# Shaping an antibody interface for YscG

How should an antibody cover a helical surface where hydrophobic side chains lie among charged ones and exposed loop backbone? That was the problem posed by this site on YscG, a type 3 secretion system chaperone from Yersinia enterocolitica. All structures and binding outcomes here are predictions, with no measured affinities behind them.

Target sequence: MKYKLNVLLAEIALIGTGNHCHEEANCIAEWLHLKGEEEAVQLIQLSSLMNRGDYASALQQGNKSTYPDLEPWLALCEYRLGLGNALESRLNRLATSQDPRIQTFVNGMKEQLKT

Starting antibody Fv: VH: EVQLVESGGGLVQPGGSLRLSCAASGFTLSDFSMNWVRQAPGKGLEWVGEIWDLGFGTTTHYAESVKGRFTISRDDSKNSLYLQMNSLKTEDTAVYYCARLRVFSNKDDDDDYRMAPWGQGTTVTVSS VL: DIVMTQTPLSLSVTPGQPASISCKSSQSLLLNGVDHFLNWVLQKPGQSPQRLIYEVSNRDSGVPDRFSGSGSGTDFTLKISRVEAEDVGVYYCMQTLSPPTFGQGTKLEIK

Predicted structure:
């Protein structure tokens, strides 16, 4: 196989969370947990909760971790829950990021909020 | 003046399809999460589903009782929300409302973000 | 799903007397110290529903101050200090912490 198994399984699990296959995606996440792939586990779990409309559980779980690449997902949860104070605080903190992907996200979210 | 007006209800046989419309005026519909809520005769309110604004991709969520059969969409050029109902059952008989249900707390007391308008409803009857 | 349970389901009140409606959620509506996810909706006879109270205790525009909301976590209360004839209808609590859900409704009638 040309791909690492863990990466392929994480991608399949994420596709599954977007297509109502949450139980199957969770099974993959449990296996990835046994392999120590904790950032992928968190991403799959956040995606599953958000695709089911449970932004509160996604935010609460995501706030327990320190994975910088997941910050935009947490900001999106705050936006969808209408938590404007928490969202503003997070966006202000993320505005100082040197990551151009984070900067693009922050600018897009701030533009959305101006409407 | 903020207003939501539903249309497209009617009598349909089990297994049939129907498309409901909700026309919004006084605000830009795509800026907000929009919801369909139904009320069976003599019963309480039941959430049907929601569609999120265009920001960061269009996202829909549905109640389990309608998942796979109902589809929410919108047409920004007409400022209108739609509910496509397929494989209708007698249990789907209800008055259907479109509504804004969610509040956004940090928009500097912007009334547009605190409004929760409901339409007047359109009646769907699923019967032989 | 968060189940919202209202008590009582029916309430008959003499005009001028107080009324109280309880709403309990199957899980806490408190998220990171924020308890903004409980609303009250009133459906008057022959009308569509309209929001009465948002974020637990804030009255919508035009709602008389005889209406008050309180509570936190899983336990919420709507009070009417002096019921008037125009207050008849069905009262629903509704949460927006997860996909929205409604209580069963409390029908308020004049005795």
């Amino acid at each position: 196989m040309k791909y690492k198994l863990n990466v392929l399984l994480a991608e399949i699990a994420l596709i599954g969370t977007g297509n109502h296959c949450h139980e199957e995606a969770n099974c993959i996440a449990e296996w990835l947990h046994l392999k120590g792939e904790e950032e992928a586990v968190q991403l799959i779990q956040l995606s599953s909760l958000m695709n089911r409309g449970d932004y509160a559980s996604a935010l609460q779980q995501g706030n327990k971790s320190t994975y910088p690449d997941l910050e935009p997902w947490l900001a999106l949860c705050e936006y969808r829950l209408g938590l404007g104070n928490a969202l503003e605080s997070r966006l202000n903190r993320l505005a100082t990021s040197q990551d151009p992907r984070i900067q693009t996200f922050v600018n897009g979210m701030k533009e959305q909020l101006k409407t | 003046e903020v207003q939501l007006v539903e249309s497209g209800g009617g009598l349909v046989q089990p297994g049939g399809s129907l498309r409901l419309s909700c026309a919004a005026s006084g605000f830009t519909l795509s800026d907000f999460s929009m919801n369909w809520v139904r009320q069976a005769p003599g019963k309480g309110l039941e959430w049907v589903g929601e569609i999120w604004d265009l920001g960061f991709g269009t996202t829909t969520h549905y109640a389990e009782s309608v998942k796979g059969r109902f589809t929410i969409s919108r047409d920004d050029s007409k400022n209108s929300l739609y509910l496509q109902m397929n494989s209708l059952k007698t249990e789907d008989t209800a008055v259907y409302y479109c509504a804004r249900l969610r509040v956004f707390s940090n928009k500097d007391d912007d009334d547009d973000y605190r409004m929760a308008p409901w339409g007047q409803g359109t009646t769907v009857t699923v019967s032989s | 799903d968060i189940v919202m349970t209202q008590t009582p389901l029916s309430l008959s009140v003499t005009p001028g007397q107080p009324a109280s409606i309880s709403c309990k959620s199957s899980q806490s509506l408190l998220l990171n110290g924020v308890d903004h996810f409980l609303n009250w909706v009133l459906q008057k006879p022959g009308q569509s529903p309209q929001r009465l109270i948002y974020e637990v205790s804030n009255r919508d525009s035009g709602v008389p101050d005889r209406f008050s909301g309180s509570g936190s976590g899983t336990d919420f209360t709507l009070k009417i200090s002096r019921v008037e004839a125009e207050d008849v209808g069905v009262y629903y609590c509704m949460q927006t912490l997860s996909p929205p859900t409604f209580g069963q409704g409390t029908k308020l009638e004049i005795k």

HC and LC mark the antibody's heavy and light chains, and unprefixed residues belong to YscG. Numbering is sequential along each chain.

## Design 1

HC W52→E and HC D53→N changed neighbors in CDR-H2. The tryptophan had rested against Y55 and R80, while the aspartate hydrogen-bonded to Y79 and Q112. Predicted binding was far weaker than for the starting design. No reliable pose emerged, so lost aromatic packing was only a possible explanation.

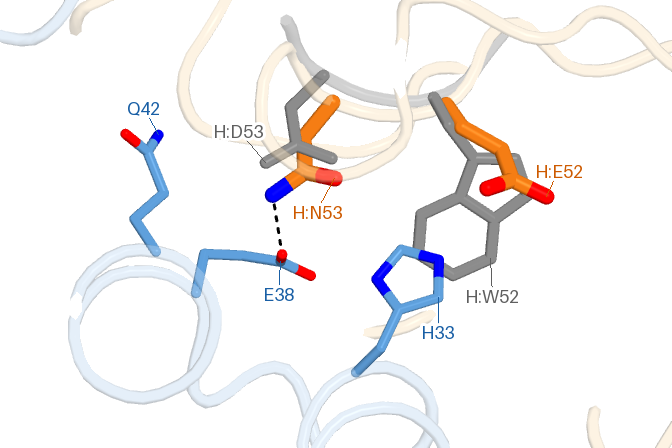
HC W52→E and HC D53→N, old binder superposed on the new pose, with old side chains gray, new ones orange and target H33, E38 and Q42 blue. Dashes in these pictures mark polar contacts in a single prediction; only those that persist from model to model count as bonds in the text.

## Design 2

LC L31→M replaced a CDR-L1 leucine lying against A56 and Q60. The mutation was predicted to diminish binding greatly. The complex could not be modelled with confidence, but flexible methionine may have fitted this patch less well than branched leucine.

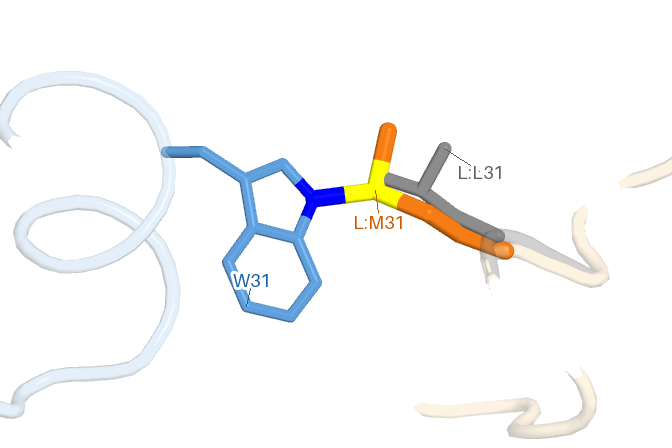
LC L31→M with target W31, the old binder overlaid on the new pose.

## Design 3

HC D53→L, HC K107→L and LC P99→T came together. The aspartate had bonded to Y79 and Q112, the CDR-H3 lysine to the L113 backbone, and the CDR-L3 proline had touched G53. Predicted binding was probably reduced. HC L107 met G84 and T115, but the other replacements only grazed the target. HC F56 lost F105 and M109, and HC F104 lost L113, perhaps outweighing new hydrogen bonds elsewhere.

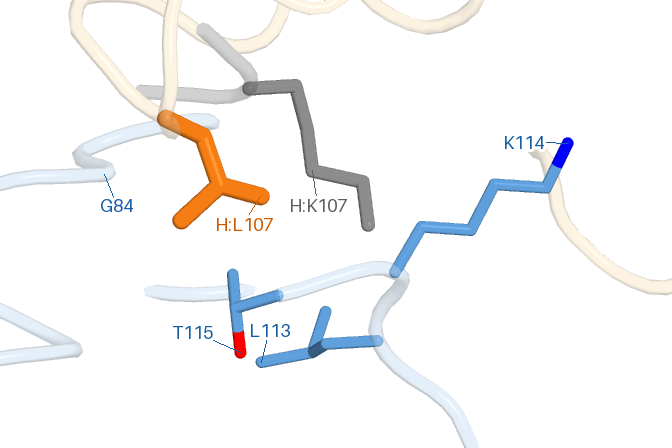
HC K107→L with target G84, L113, K114 and T115.

## Design 4

HC W52→I, HC D53→N and HC G55→V altered the CDR-H2 stretch facing Y55, Y79, R80 and Q112. Predicted binding was essentially unchanged, and the start remained the running best. The isoleucine lay against Y79 and R80, and the asparagine's backbone bonded to Q112. The valine took over F105 and M109 from HC F56, suggesting that packing was redistributed with little net gain.

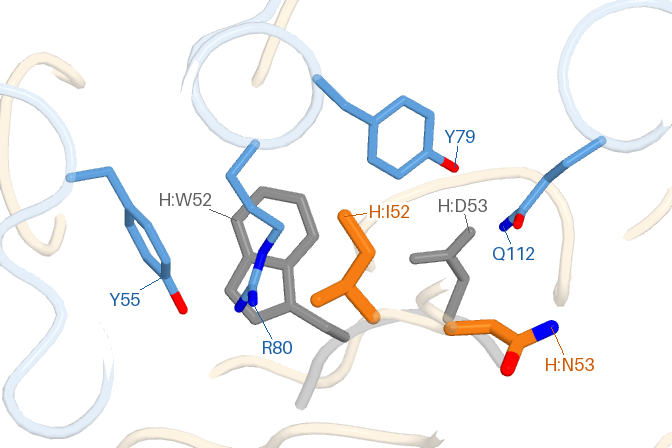
HC W52→I and HC D53→N with target Y55, Y79, R80 and Q112.

## Design 5

HC S105→N enlarged a CDR-H3 serine that hydrogen-bonded to the backbone of G82 and G84. This was computed to be highly unfavorable. No dependable pose resulted, though asparagine was plausibly too large for such a close approach to the backbone.

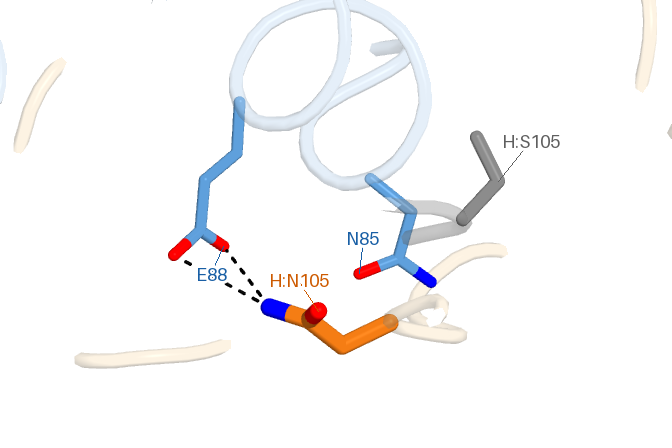
HC S105→N with target N85 and E88, the old binder overlaid on the new pose.

## Design 6

HC D53→N accompanied HC F104→Y and HC S105→V. The phenylalanine had nestled among Y79, G82, G84, L87 and L113, while the aspartate bonded to Y79 and Q112 and the serine to both glycines. Predicted binding was sharply reduced. Without a trustworthy pose, the loss could not be traced to any one mutation.

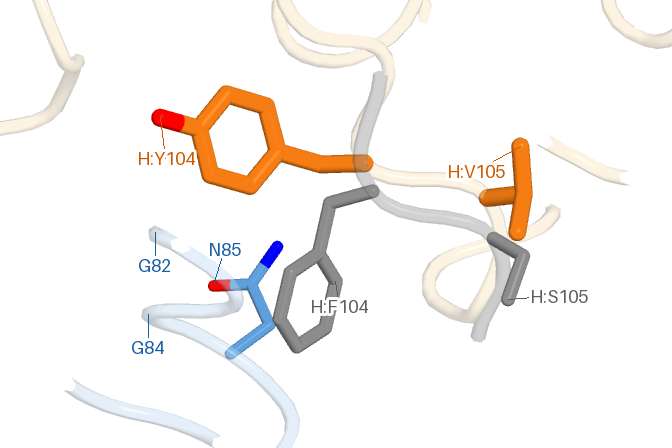
HC F104→Y and HC S105→V with target G82, G84 and N85, the old binder overlaid on the new pose.

## Design 7

HC D31→K reversed the charge of a CDR-H1 residue that brushed Y79, Q112 and T115. Predicted binding was weaker. The lysine bonded through its backbone to Y79 and engaged T115, while LC V34 lost L83. These mostly added contacts did not explain the decline.

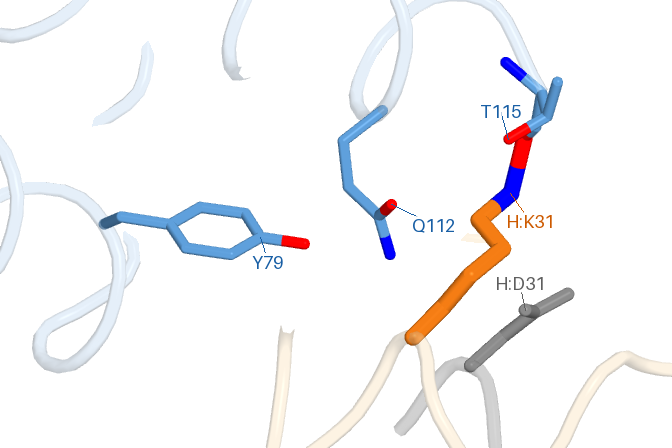
HC D31→K with target Y79, Q112 and T115.

## Design 8

HC F104→Y alone added a hydroxyl to the ring surrounded by Y79, G82, G84, L87 and L113. The change was computed to be unfavorable. Its pose was uncertain, but burying a polar group in this largely nonpolar hollow may have been costly.

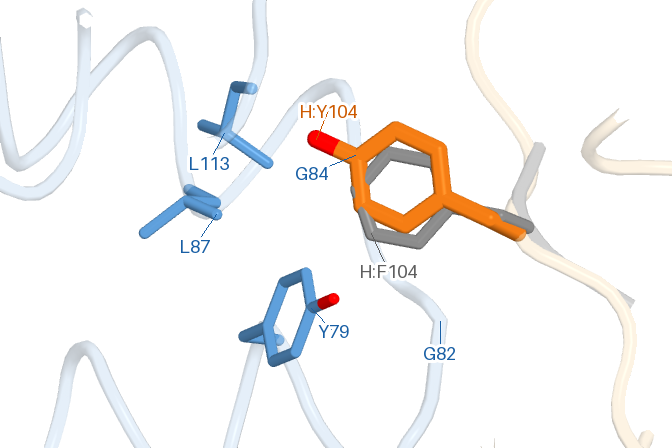
HC F104→Y with target Y79, G82, G84, L87 and L113.

## Design 9

LC P99→L replaced the CDR-L3 proline resting on G53. Predicted binding improved, making this the running best. Leucine also touched G53, and LC V34 lost L83, so the contacts offered no clear reason. Removing proline's backbone constraint may have helped the loop settle.

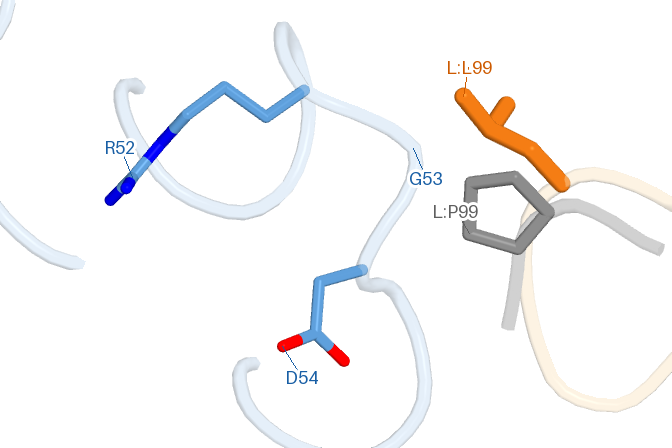
LC P99→L with target R52, G53 and D54.

## Design 10

With LC L99 carried forward, HC D110→S removed a CDR-H3 charge that had no persistent target contact. Predicted binding stayed about the same, and the mutation was not kept. Serine found no stable partner either, consistent with a peripheral position.

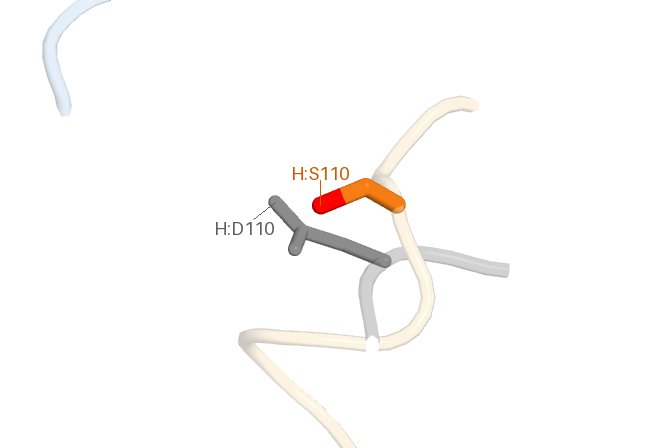
HC D110→S, with no target residue near enough to draw.

## Design 11

HC N106→S shortened a CDR-H3 residue touching G84, and LC F37→G removed a CDR-L1 ring lying against L81 and L83. The pair was predicted to diminish binding. Serine still reached G84, whereas glycine made no lasting contact. Lost cover over the two leucines was a plausible cause, though not tested separately.

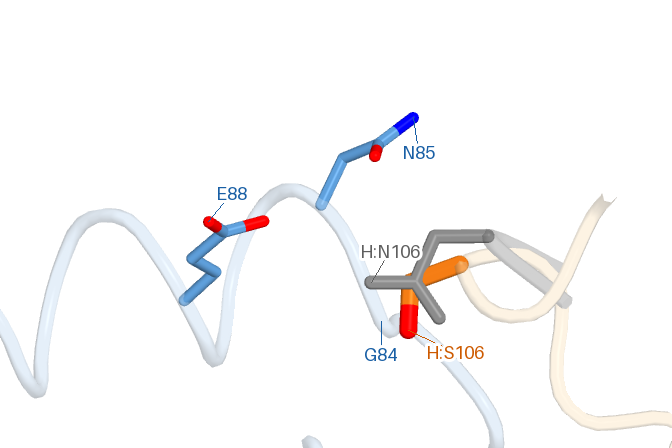
HC N106→S with target G84, N85 and E88.

## Design 12

HC D31→K was paired with HC D109→Y in CDR-H3. The first aspartate had skimmed Y79, Q112 and T115, and the second had no regular partner. Predicted binding was stronger, and both mutations entered the running best. The lysine repeated its contacts from design 7, while the tyrosine settled against L113. Since the lysine alone had been unfavorable, the new ring may have supplied the gain, although that comparison predated LC L99.

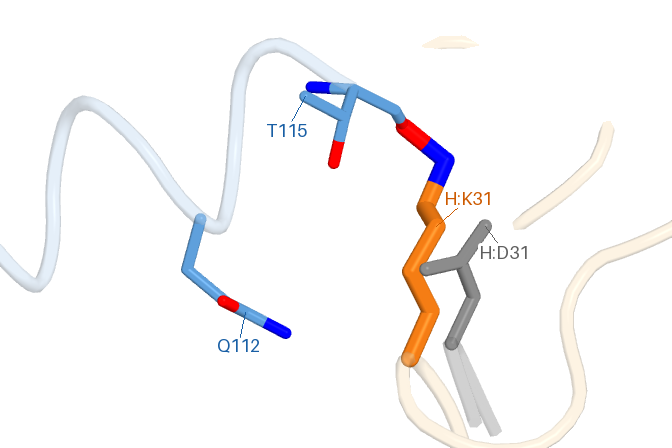
HC D31→K with target Q112 and T115.

## Design 13

HC W52→I and HC N106→S were combined. In the running best, the tryptophan leaned on R80, and the asparagine hydrogen-bonded to G84, N85 and E88. Predicted binding was reduced. Isoleucine retained R80, but serine kept only the bond to N85, and HC F56 lost M109. A new salt bridge from HC E50 to R80 apparently did not compensate.

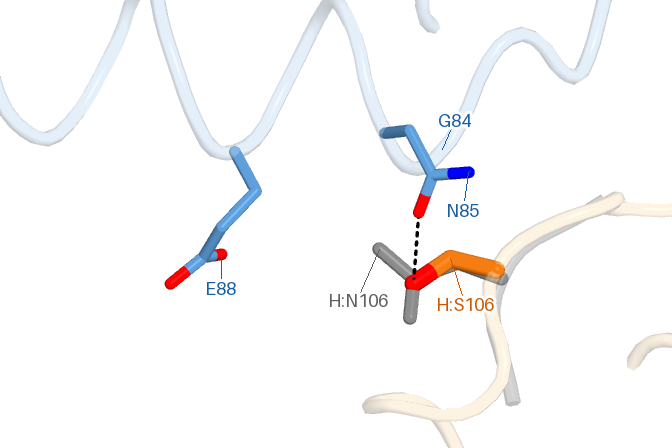
HC N106→S with target G84, N85 and E88.

## Design 14

HC N106→G, HC D108→S and HC D110→S trimmed CDR-H3 side chains. The asparagine had bonded to G84, N85 and E88, HC D108 sat near E88, and HC D110 brushed K114 and T115. Together they were predicted to boost binding, and all were carried forward. The new residues made little contact, but the HC K107 backbone gained a bond to N85. Relief of repulsion with E88, or glycine's backbone freedom, may have contributed.

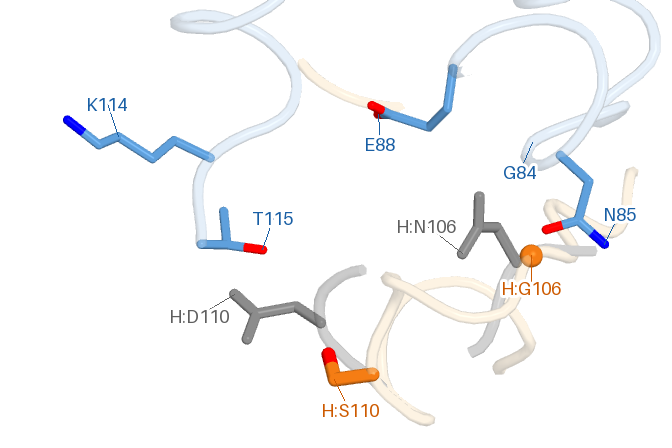
HC N106→G and HC D110→S with target G84, N85, E88, K114 and T115.

## Design 15

HC R102→E reversed a CDR-H3 charge in marginal contact with R80. Predicted binding was slightly weaker. Glutamate formed a salt bridge with R80, but HC F56 lost F105 and HC H61 lost N51. Those shifts, or the cost of desolvating the charges, may have cancelled the attraction.

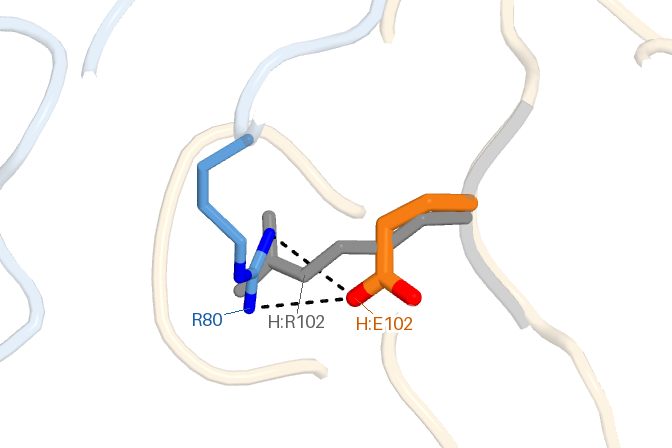
HC R102→E with target R80.

## Design 16

HC K31→Q and HC K107→L removed two positive charges. The first lysine had bonded to Y79 and the K114 backbone, the second through its own backbone to N85. The combination was computed to be strongly unfavorable. No credible pose was available to show why, or which mutation mattered more.

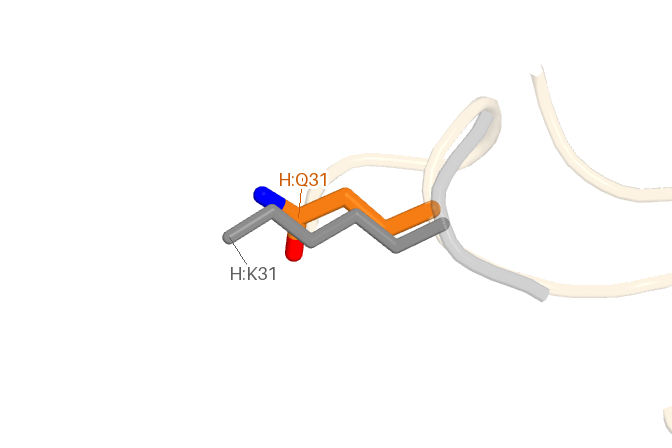
HC K31→Q, the old binder overlaid on the new pose, with no target residue near enough to draw.

## Design 17

HC S105→Y placed a ring where serine made backbone-to-backbone hydrogen bonds with G82 and G84. Predicted binding was reduced. Only the G82 bond survived, suggesting again that extra bulk hindered a close approach to this turn.

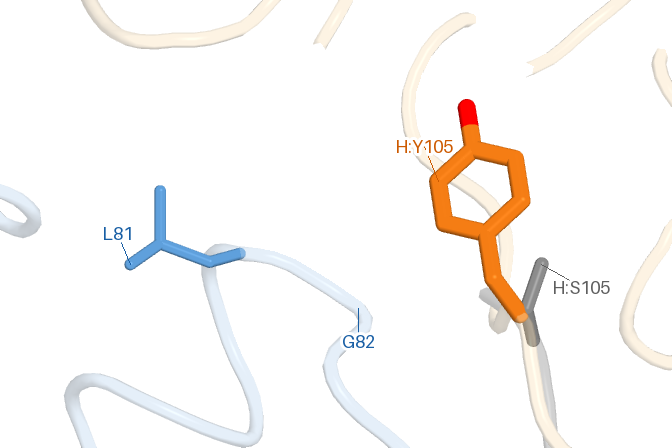
HC S105→Y with target L81 and G82.

## Design 18

HC W52→L, LC L31→S and LC L97→V shrank three side chains. The tryptophan had contacted Y55 and R80, LC L31 had met A56 and Q60, and LC L97 in CDR-L3 had touched A56. The set was predicted to diminish binding. HC L52 and LC V97 kept their partners, while serine only skimmed A56, L59, L81 and L83. Thinner hydrophobic packing was a likely reason.

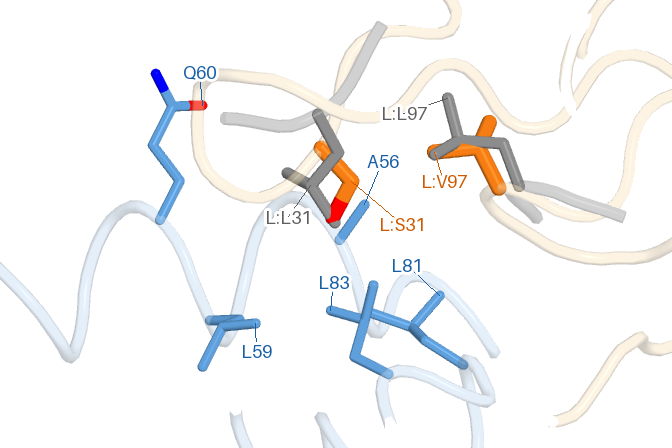
LC L31→S and LC L97→V with target A56, L59, Q60, L81 and L83.

## The resulting interface

Design 14 was the best overall, carrying LC P99→L, HC D31→K, HC N106→G, HC D108→S, HC D109→Y and HC D110→S. Its predicted binding was far stronger than the start's, and its interface was modelled with moderate confidence.

Final sequence: VH: EVQLVESGGGLVQPGGSLRLSCAASGFTLSKFSMNWVRQAPGKGLEWVGEIWDLGFGTTTHYAESVKGRFTISRDDSKNSLYLQMNSLKTEDTAVYYCARLRVFSGKSYSDDYRMAPWGQGTTVTVSS VL: DIVMTQTPLSLSVTPGQPASISCKSSQSLLLNGVDHFLNWVLQKPGQSPQRLIYEVSNRDSGVPDRFSGSGSGTDFTLKISRVEAEDVGVYYCMQTLSLPTFGQGTKLEIK

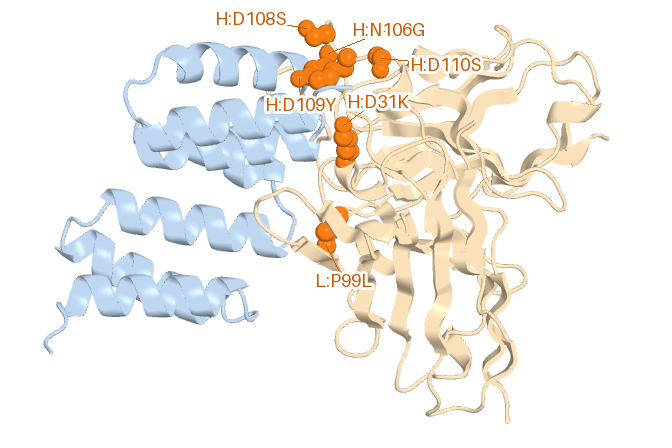
The whole final complex, with YscG pale blue, the antibody pale orange and side chains differing from the start as orange spheres.

## What YscG asks of a binder

The predictions favored hydrophobic cover from both chains: HC F104 among Y79, L87 and L113, HC F56 over L76, F105 and M109, LC F37 on L81, and LC L31 and LC L97 at A56. HC W52 covered Y55 and R80, although isoleucine was tolerated in one combination. Hydrogen bonds from HC T59 to R80, HC H61 to Y55, and the small HC S105 to the G82 and G84 backbone completed the core.

At the edges, the models preferred leucine to proline at LC 99. They also favored a less acidic CDR-H3, with glycine at HC 106 and HC Y109 reaching L113 and E88, though those mutations gained only in combinations.

The predictions argued against a hydroxyl on HC F104, a larger residue at HC 105, methionine at LC 31, and replacing both HC K31 and HC K107. Combinations that stripped hydrophobic side chains from CDR-L1 also fared poorly, and an added salt bridge to R80 did not by itself improve predicted binding.